Edits to a nanobody against Dyella CutA

A tryptophan, set on a strand near a tyrosine, is the most distinctive residue of this site on the divalent-cation tolerance protein CutA from Dyella. The site also takes in helices and loops, and carries several acidic side chains. The binder is a 118-residue nanobody. Nothing here is measured: structures and binding effects alike are computational predictions.

Target sequence: MPDDVLVCLSTCPGAETARALAETLVAEGLAACVNQLPGAISTYAWQGRLHSDPEVLLVIKTTAGRFEALRERLVALHPYEVPELVALPVVDGHATYLDWVRAHAAVGGDGPAPSPAP

Starting binder: EVQLVESGGGLVQPGGSLRLSCTASGMTSSIYLMGWYRQAPGNQRELAATIVGKDIILYADSVKGRFTISRDKNTVYLQMNSLKPEDTAVYYCHLMLDSLIGGAKEYWGQGTQVTVSS

Modelled complex:
């Protein structure tokens, strides 16, 4: 359903990229909130070699209805050609908070603006 | 090899202006972000201004409205107006390149001193 809440995970190479992505996605109404968690080390195998890169983890709160626009924008802004972006369904939560997410990541929404969450 | 050549620093009175420039050469891929960090004695290096992707501009709150960053191809400029003693720092050019899936390369200039003193 378009107003289903999603938690998305993405990673990026540094604080400036994280800030650019977070501010853009929120300001454009593609996400209600983006947490920027520094201190991640991403370990992966690529072309037969083991890599470990410092990264920032993004925890993105949005809706199913905004996801495709969010994906397109994030891919366009990301420094990687193949950026990490996965979506997880929210199966339950604090109803008032989930309503806040729906209001701030609404497709074509014309309803009253809720108060900003801290 | 990637080289960053900085210029434009110096001594200026409070309320004055300076323009920094930094030219990048030797890159093996496209510039993802380019900008300026600064470090005052005894402090951590902090963002002053950077351009991310095509046109996303980030400023530190402390310089908003007084500093303007711009970029022409591989050269980034920082116009610093209404300078305050608190702006006294070594200013470092900073560059990050695009990458495929991770391991984005970052590069730093040698730093140029900006001193704001009466």
């Amino acid at each position: 359903m378009p107003d289903d809440v999603l938690v998305c995970l993405s990673t990026c190479p540094g604080a400036e990229t994280a800030r650019a992505l977070a501010e853009t996605l929120v300001a454009e109404g593609l996400a209600a909130c983006v947490n920027q968690l520094p201190g991640a080390i991403s370990t992966y195998a690529w072309q037969g070699r083991l890599h470990s890169d410092p990264e920032v983890l993004l925890v993105i709160k949005t809706t199913a209805g905004r996801f495709e626009a969010l994906r397109e924008r994030l891919v366009a802004l990301h420094p990687y050609e193949v950026p990490e972006l996965v979506a997880l369904p929210v199966v339950d939560g604090h109803a008032t908070y989930l309503d806040w997410v729906r209001a701030h990541a609404a497709v074509g929404g014309d309803g009253p603006a809720p108060s900003p969450a801290p | 090899e990637v080289q960053l050549v900085e210029s434009g620093g110096g001594l200026v009175q409070p309320g004055g202006s300076l323009r920094l420039s930094c030219t990048a050469s030797g890159m093996t891929s496209s510039i993802y972000l380019m900008g300026w960090y600064r470090q005052a004695p005894g402090n951590q290096r902090e963002l002053a201004a950077t351009i991310v992707g095509k046109d996303i501009i980030l400023y530190a709150d402390s310089v908003k409205g007084r500093f303007t960053i711009s970029r022409d191809k591989n050269t980034v400029y920082l116009q610093m107006n209404s300078l305050k003693p608190e702006d006294t720092a070594v200013y470092y050019c900073h560059l990050m390149l695009d990458s495929l899936i991770g391991g984005a390369k970052e590069y730093w200039g040698q730093g140029t001193q900006v001193t704001v003193s009466s």

Numbering is sequential along each chain, with no antibody scheme applied. At the start, the binder's CDR1 and CDR2 loops lie against the target's helical residues, while CDR3 runs along the target's Pro79 to Val82 loop and reaches its Trp46. Each round edits the running best, initially the starting binder, and every edited residue is the binder's.

In round 1, according to the structural model, Asp98 to Lys increases binding. This CDR3 residue only grazes the target's Pro79 before and after, so direct contacts do not explain the gain. Trading a negative charge for a positive one may suit the acidic site. Lys98 is carried forward.

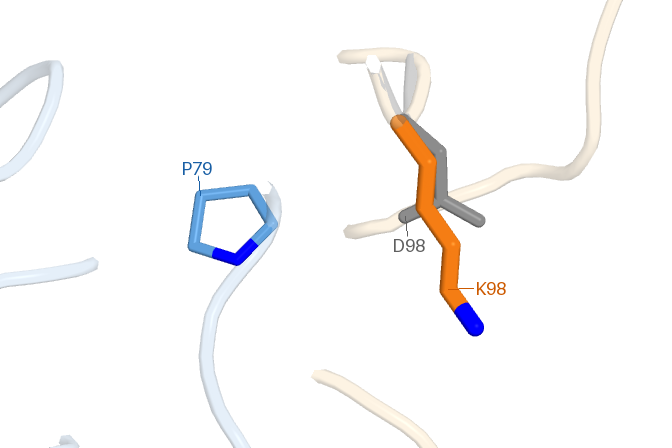
Asp98 to Lys beside the target's Pro79, with the old side chain gray, the new one orange and target residues blue. The close-ups each come from a single predicted structure, whose polar contacts are dashed; some don't hold up in repeat predictions, and the text doesn't count them.

In round 2, Gly102 to Pro yields a binder predicted to grip less firmly than the running best. Glycine scarcely meets the target, whereas proline rests against its Tyr44, Glu55 and Tyr80 and makes a backbone hydrogen bond to Tyr44. However, the binder's Ile101 leaves the target's Val82, and Gly103 loses its backbone hydrogen bond to the target's Asp53. The rigid ring probably distorts CDR3, and the edit is dropped.

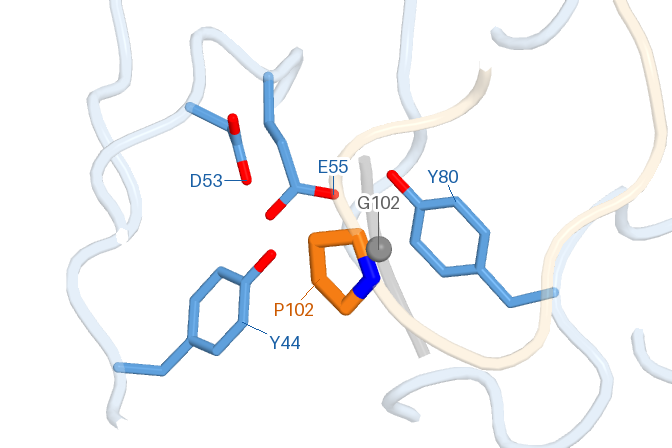
Gly102 to Pro with the target's Tyr44, Asp53, Glu55 and Tyr80.

If Gly103 to Phe is applied, as in round 3, binding is expected to go down. The backbone hydrogen bond to the target's Asp53 survives, so the contacts offer no explanation. This part of CDR3 may need glycine's small size or backbone freedom. Gly103 stays.

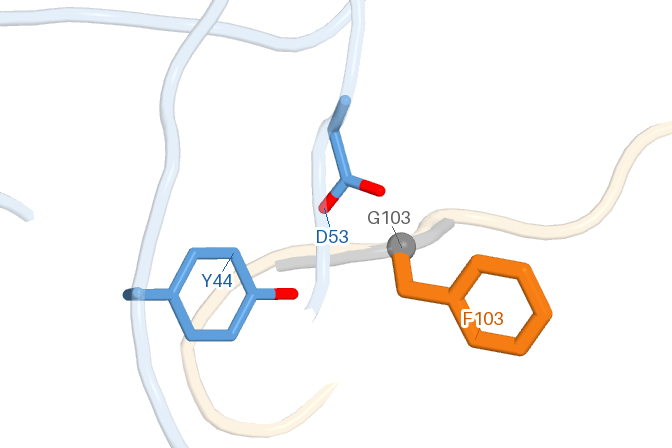
Gly103 to Phe with the target's Tyr44 and Asp53.

The round 4 variant, with Leu58 to Ser, Leu100 to Phe and Gly103 to Arg, is predicted to bind far less tightly than the running best. Beforehand, Leu58 in CDR2 lies against the target's Glu16 and Arg19, Leu100 against its Trp46 and Glu81, and Gly103 bonds to its Asp53. The variant cannot be placed reliably on the target, so its contacts are unknown and no single edit can be blamed. None is kept.

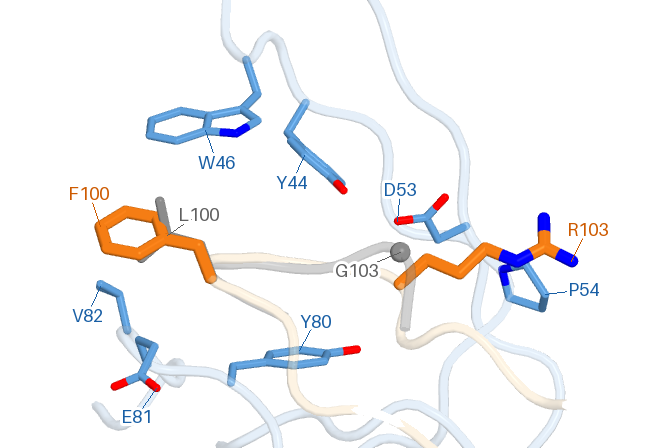
Leu100 to Phe and Gly103 to Arg among target residues including Tyr44, Trp46, Asp53 and Glu81.

In round 5, the computed effect of Tyr32 to Phe on binding is a reduction. Either ring at this CDR1 position sits against the target's Thr17, His78 and Pro79, but only tyrosine hydrogen-bonds to the backbone of its Leu77. The missing hydroxyl is the likely cause, and Tyr32 is retained.

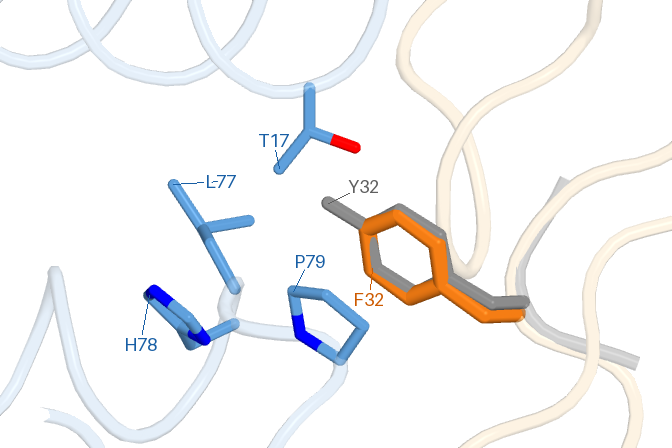
Tyr32 to Phe with the target's Thr17, Leu77, His78 and Pro79.

Round 6 combines Thr50 to Met, Ile56 to Ser and Gly102 to Ile, and predicted binding is sharply down. In the running best, Thr50 touches the target's Glu16 and Ile56 covers its Ala20 and Leu77. Serine would give up that nonpolar cover, and the two larger residues might crowd the interface, but no dependable bound arrangement emerges to show this. All three edits are discarded.

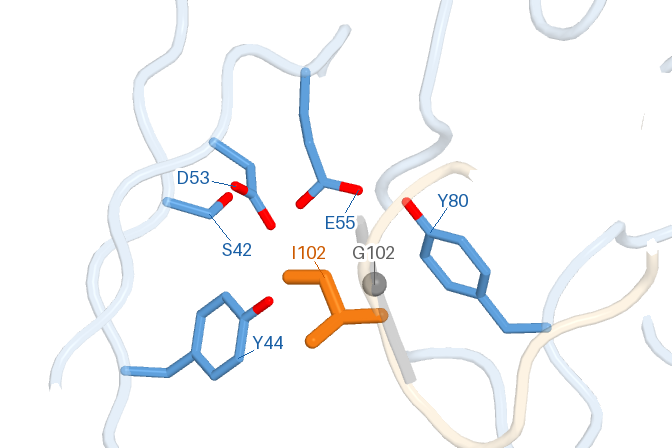
Gly102 to Ile with the target's Ser42, Tyr44, Asp53, Glu55 and Tyr80.

In round 7, the model indicates that Gly102 to Arg increases binding. Where glycine makes only glancing contact, arginine lies against the target's Tyr44, Glu55 and Tyr80, hydrogen-bonds to its Thr11 and forms salt bridges with its Glu55 and Glu84. Proline reaches the same tyrosines without benefit, so the gain probably comes from a flexible chain delivering positive charge to the glutamates while leaving neighboring contacts intact. Arg102 joins the running best.

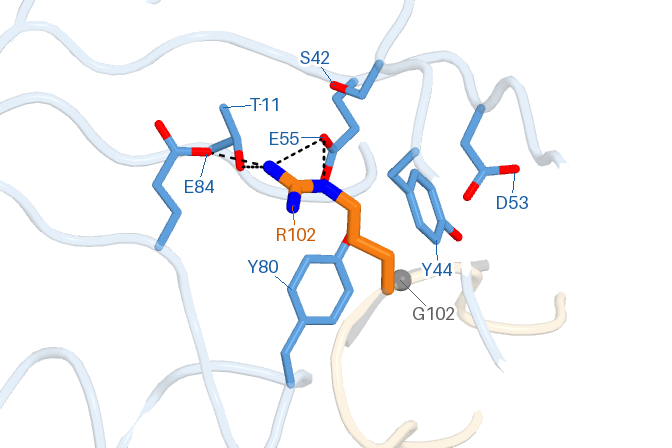
Gly102 to Arg among target residues including Thr11, Tyr44, Glu55, Tyr80 and Glu84.

In round 8, Gly53 to Ile yields a binder expected to grip about as firmly as the running best. This CDR2 glycine has no consistent partner. Isoleucine reaches the target's Leu77, and the binder's Leu33 settles against the target's Glu16. The two nonpolar side chains at 53 and 77 are compatible but bring no clear gain, and the edit is not adopted.

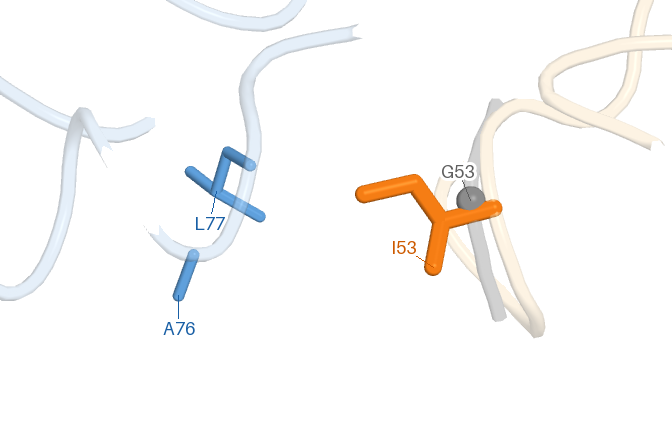
Gly53 to Ile with the target's Ala76 and Leu77.

If Val52 to Phe is applied in round 9, modelled binding goes down. Valine, in CDR2, touches only the target's Ala20, while phenylalanine also spreads over its Glu16 and Thr17. The binder's Tyr37 and Thr50 both stop packing against Glu16, which suggests that in this setting the ring displaces as much as it adds, or more. The running best is unchanged.

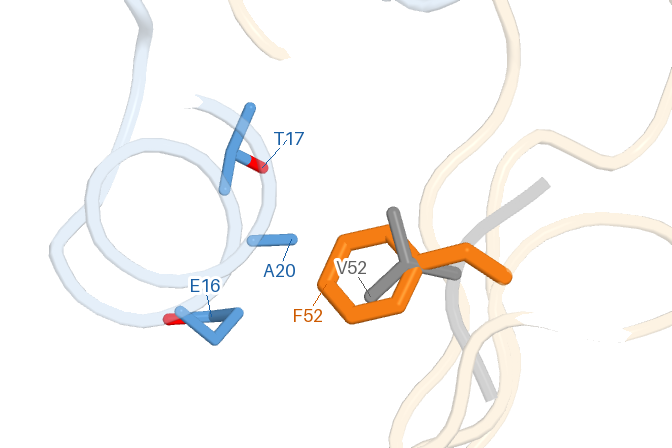
Val52 to Phe with the target's Glu16, Thr17 and Ala20.

The Leu33 to Val variant of round 10 is predicted to bind about as tightly as the running best. Leucine, in CDR1, brushes the target's Glu16 and Thr17, whereas valine sits properly against Glu16. The binder's Val52 gains contact with that glutamate and Tyr37 loses packing on it, apparently an even exchange. Leu33 remains.

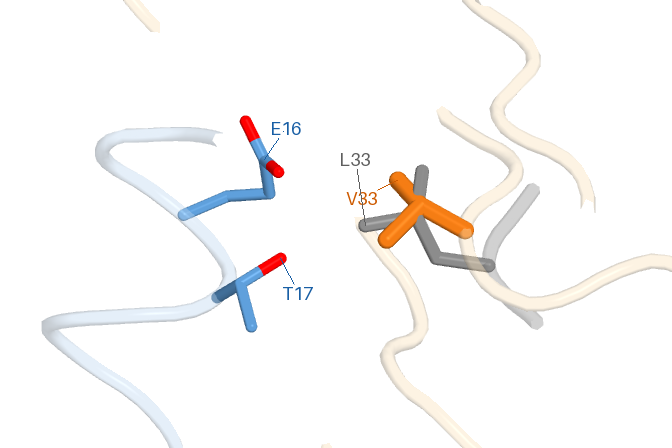
Leu33 to Val with the target's Glu16 and Thr17.

In round 11, the predicted effect of Leu58 to Phe, Leu100 to Ala and Gly103 to Asn is a large reduction in binding. Phe58 shifts along the target's helix, leaving Glu16 and reaching Glu23. Ala100 keeps its backbone hydrogen bonds but no longer lies against the target's Trp46 or Glu81, and Asn103 touches the target's Asp53 without the hydrogen bond. The binder's Tyr59 also loses its backbone bond to the target's Arg19, and Ile101 leaves the target's Val82. These losses cannot be apportioned, and the set is dropped.

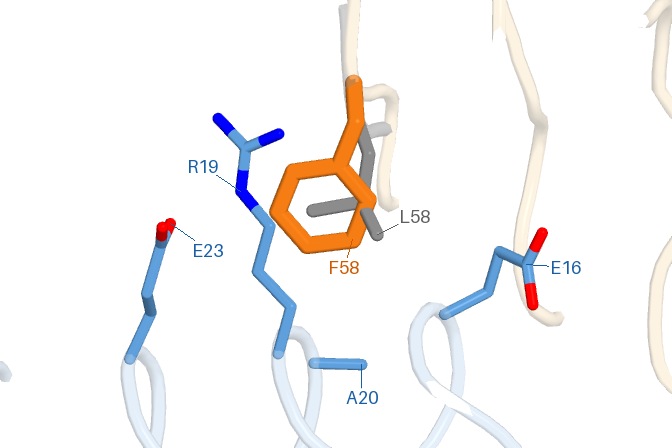
Leu58 to Phe with the target's Glu16, Arg19, Ala20 and Glu23.

For Ala104 to Tyr in round 12, computed binding is steeply down. Both side chains meet the target's Pro13. The binder's Arg102 gains a backbone hydrogen bond to the target's Tyr44, but Gly103 loses its bond to the target's Asp53. The bulky ring probably pushes this stretch of CDR3 out of position. Ala104 is kept.

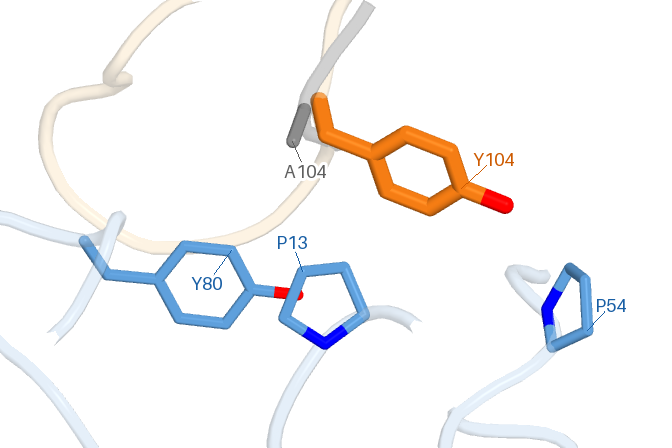
Ala104 to Tyr with the target's Pro13, Pro54 and Tyr80.

In round 13, according to the model, Ile101 to Tyr leaves binding essentially unaffected. The CDR3 side chain stays on the target's Trp46 and exchanges contact with its Val82 for contact with its Tyr44. This patch seems to accept either an aliphatic or an aromatic partner. Ile101 stays.

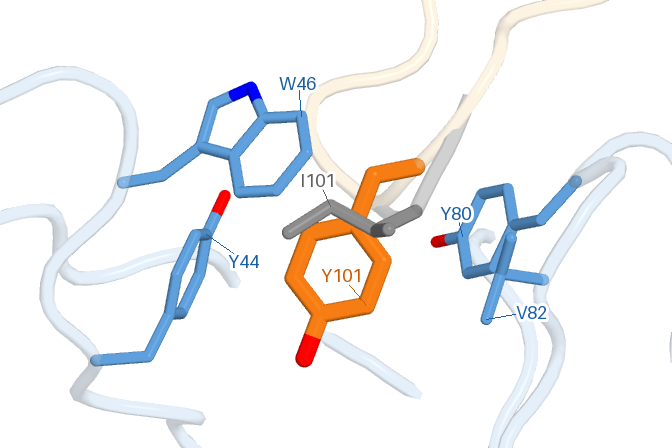
Ile101 to Tyr with the target's Tyr44, Trp46, Tyr80 and Val82.

In round 14, Leu100 to Ser yields a binder with a weaker predicted grip than the running best. The backbone hydrogen bonds to the target's Glu81 and Val82 persist, but the short polar side chain no longer lies against Trp46 or Glu81, and the binder's Ile101 again leaves Val82. Nonpolar cover of the tryptophan appears to matter, and the edit is set aside.

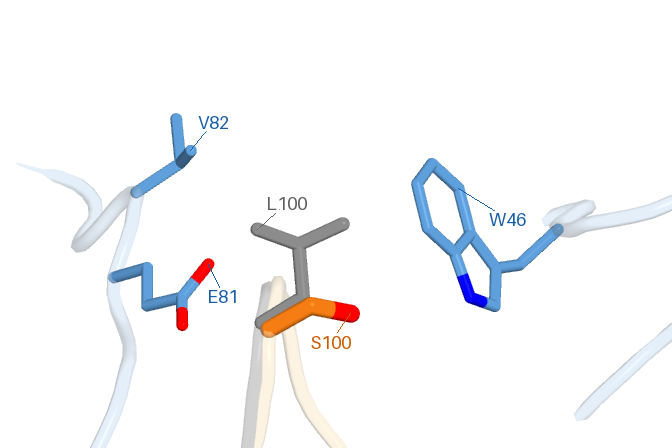
Leu100 to Ser with the target's Trp46, Glu81 and Val82.

If Gly103 to Trp is applied in round 15, binding is expected to fall greatly. Tryptophan presses against the target's Asp53 in place of the backbone hydrogen bond, and the binder's Ile101 loses the target's Val82. Taken with the smaller penalty for phenylalanine, this suggests that bulk here strains the loop. Gly103 again stays.

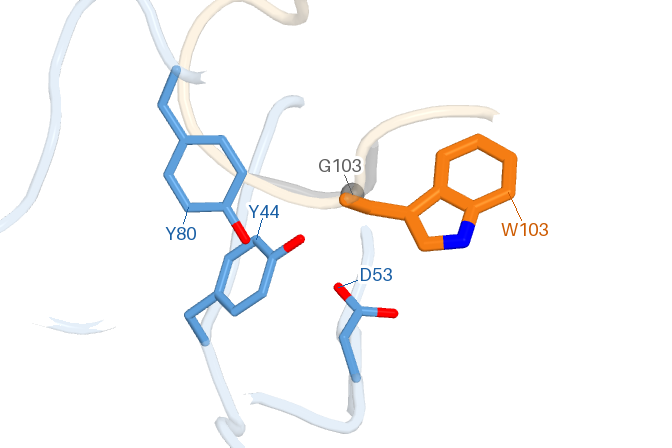
Gly103 to Trp with the target's Tyr44, Asp53 and Tyr80.

The round 16 variant, with Thr50 to Ser, Val52 to Tyr and Gly103 to Arg, is modelled as binding far less tightly than the running best. Ser50 and Tyr52 both gain hydrogen bonds to the target's Glu16, but Arg103 loses the bond to its Asp53 and makes only faint contact, with no salt bridge. The binder's Leu58 also leaves the target's Glu16 and Ala20, and Met96 leaves its Pro13. Replacing Gly103 fits the earlier losses, although its share is not isolated. None of the edits is kept.

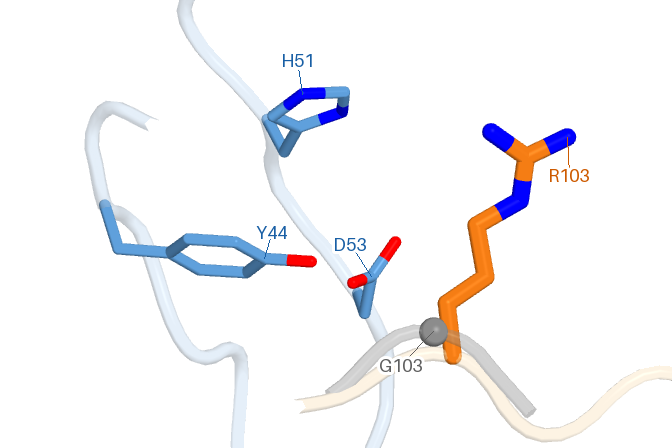
Gly103 to Arg with the target's Tyr44, His51 and Asp53.

In round 17, the predicted effect of Val52 to Phe, Gly53 to Ile and Leu100 to Val is an improvement in binding. Phe52 again spans the target's Glu16, Thr17 and Ala20, and Ile53 and now the binder's Lys54 both rest on its Leu77. Thr50 loses contact with Glu16, but this time Tyr37 gives up nothing. Val100 sheds side-chain contact with the target's Glu81 while keeping Trp46 and both backbone bonds. Phe52 alone is unfavorable, Ile53 alone is neutral and Val100 is untested alone, so credit belongs to the combination. All three are carried forward.

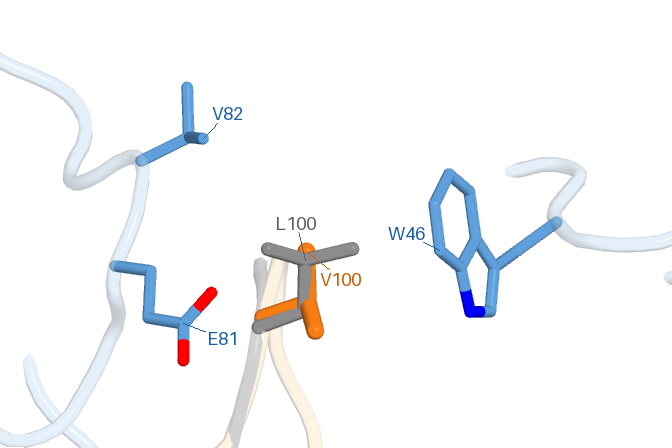
Leu100 to Val with the target's Trp46, Glu81 and Val82.

For Lys54 to Leu in round 18, predicted binding is about flat. Leucine keeps this CDR2 position on the target's Leu77 and adds its Ala76. Lysine's hydrocarbon stem may already provide enough nonpolar contact, and Lys54 remains.

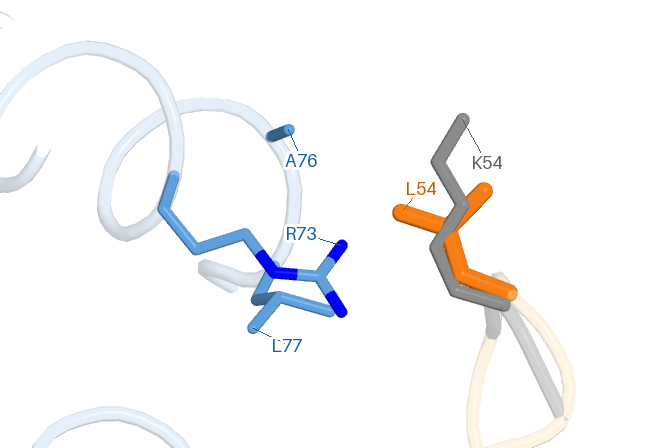
Lys54 to Leu with the target's Arg73, Ala76 and Leu77.

The best design overall is that of round 17, carrying Val52 to Phe, Gly53 to Ile, Asp98 to Lys, Leu100 to Val and Gly102 to Arg. It is predicted to bind far better than the starting binder, with a confidently modelled interface.

Final binder: EVQLVESGGGLVQPGGSLRLSCTASGMTSSIYLMGWYRQAPGNQRELAATIFIKDIILYADSVKGRFTISRDKNTVYLQMNSLKPEDTAVYYCHLMLKSVIRGAKEYWGQGTQVTVSS

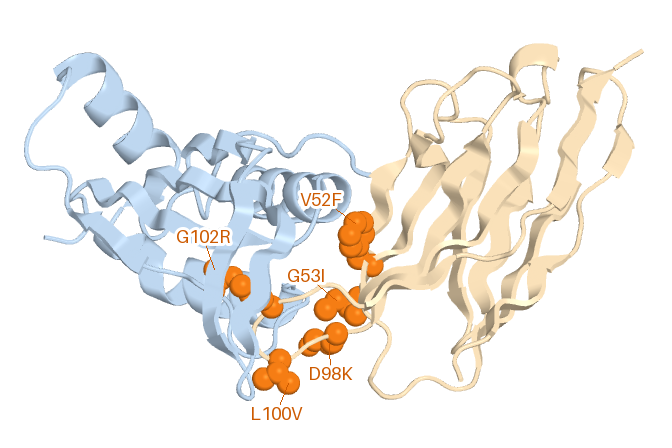
The whole final complex, with the target pale blue, the binder pale orange and the side chains that differ from the start as orange spheres.

The predictions favor a binder whose CDR3 carries much of the interface. The backbone at positions 99 and 100 pairs with the target's Pro79, Glu81 and Val82, while a leucine or valine at 100 and an isoleucine or tyrosine at 101 cover its Trp46. Arginine at 102 engages the target's Glu55 and Glu84, and lysine is preferred to aspartate at 98. On the helical side, the predictions favor tyrosine at 32, with its hydroxyl bonded to the target's Leu77 backbone, and nonpolar CDR2 side chains over the target's Ala20 and Leu77, with Phe52 favorable only alongside Ile53 and Val100. They argue against proline at 102, serine at 100, a bulky ring in place of Ala104 and replacing Gly103, since every variant that does so fares worse. Added contacts offer no predicted benefit when they cost neighboring residues their hold on the target.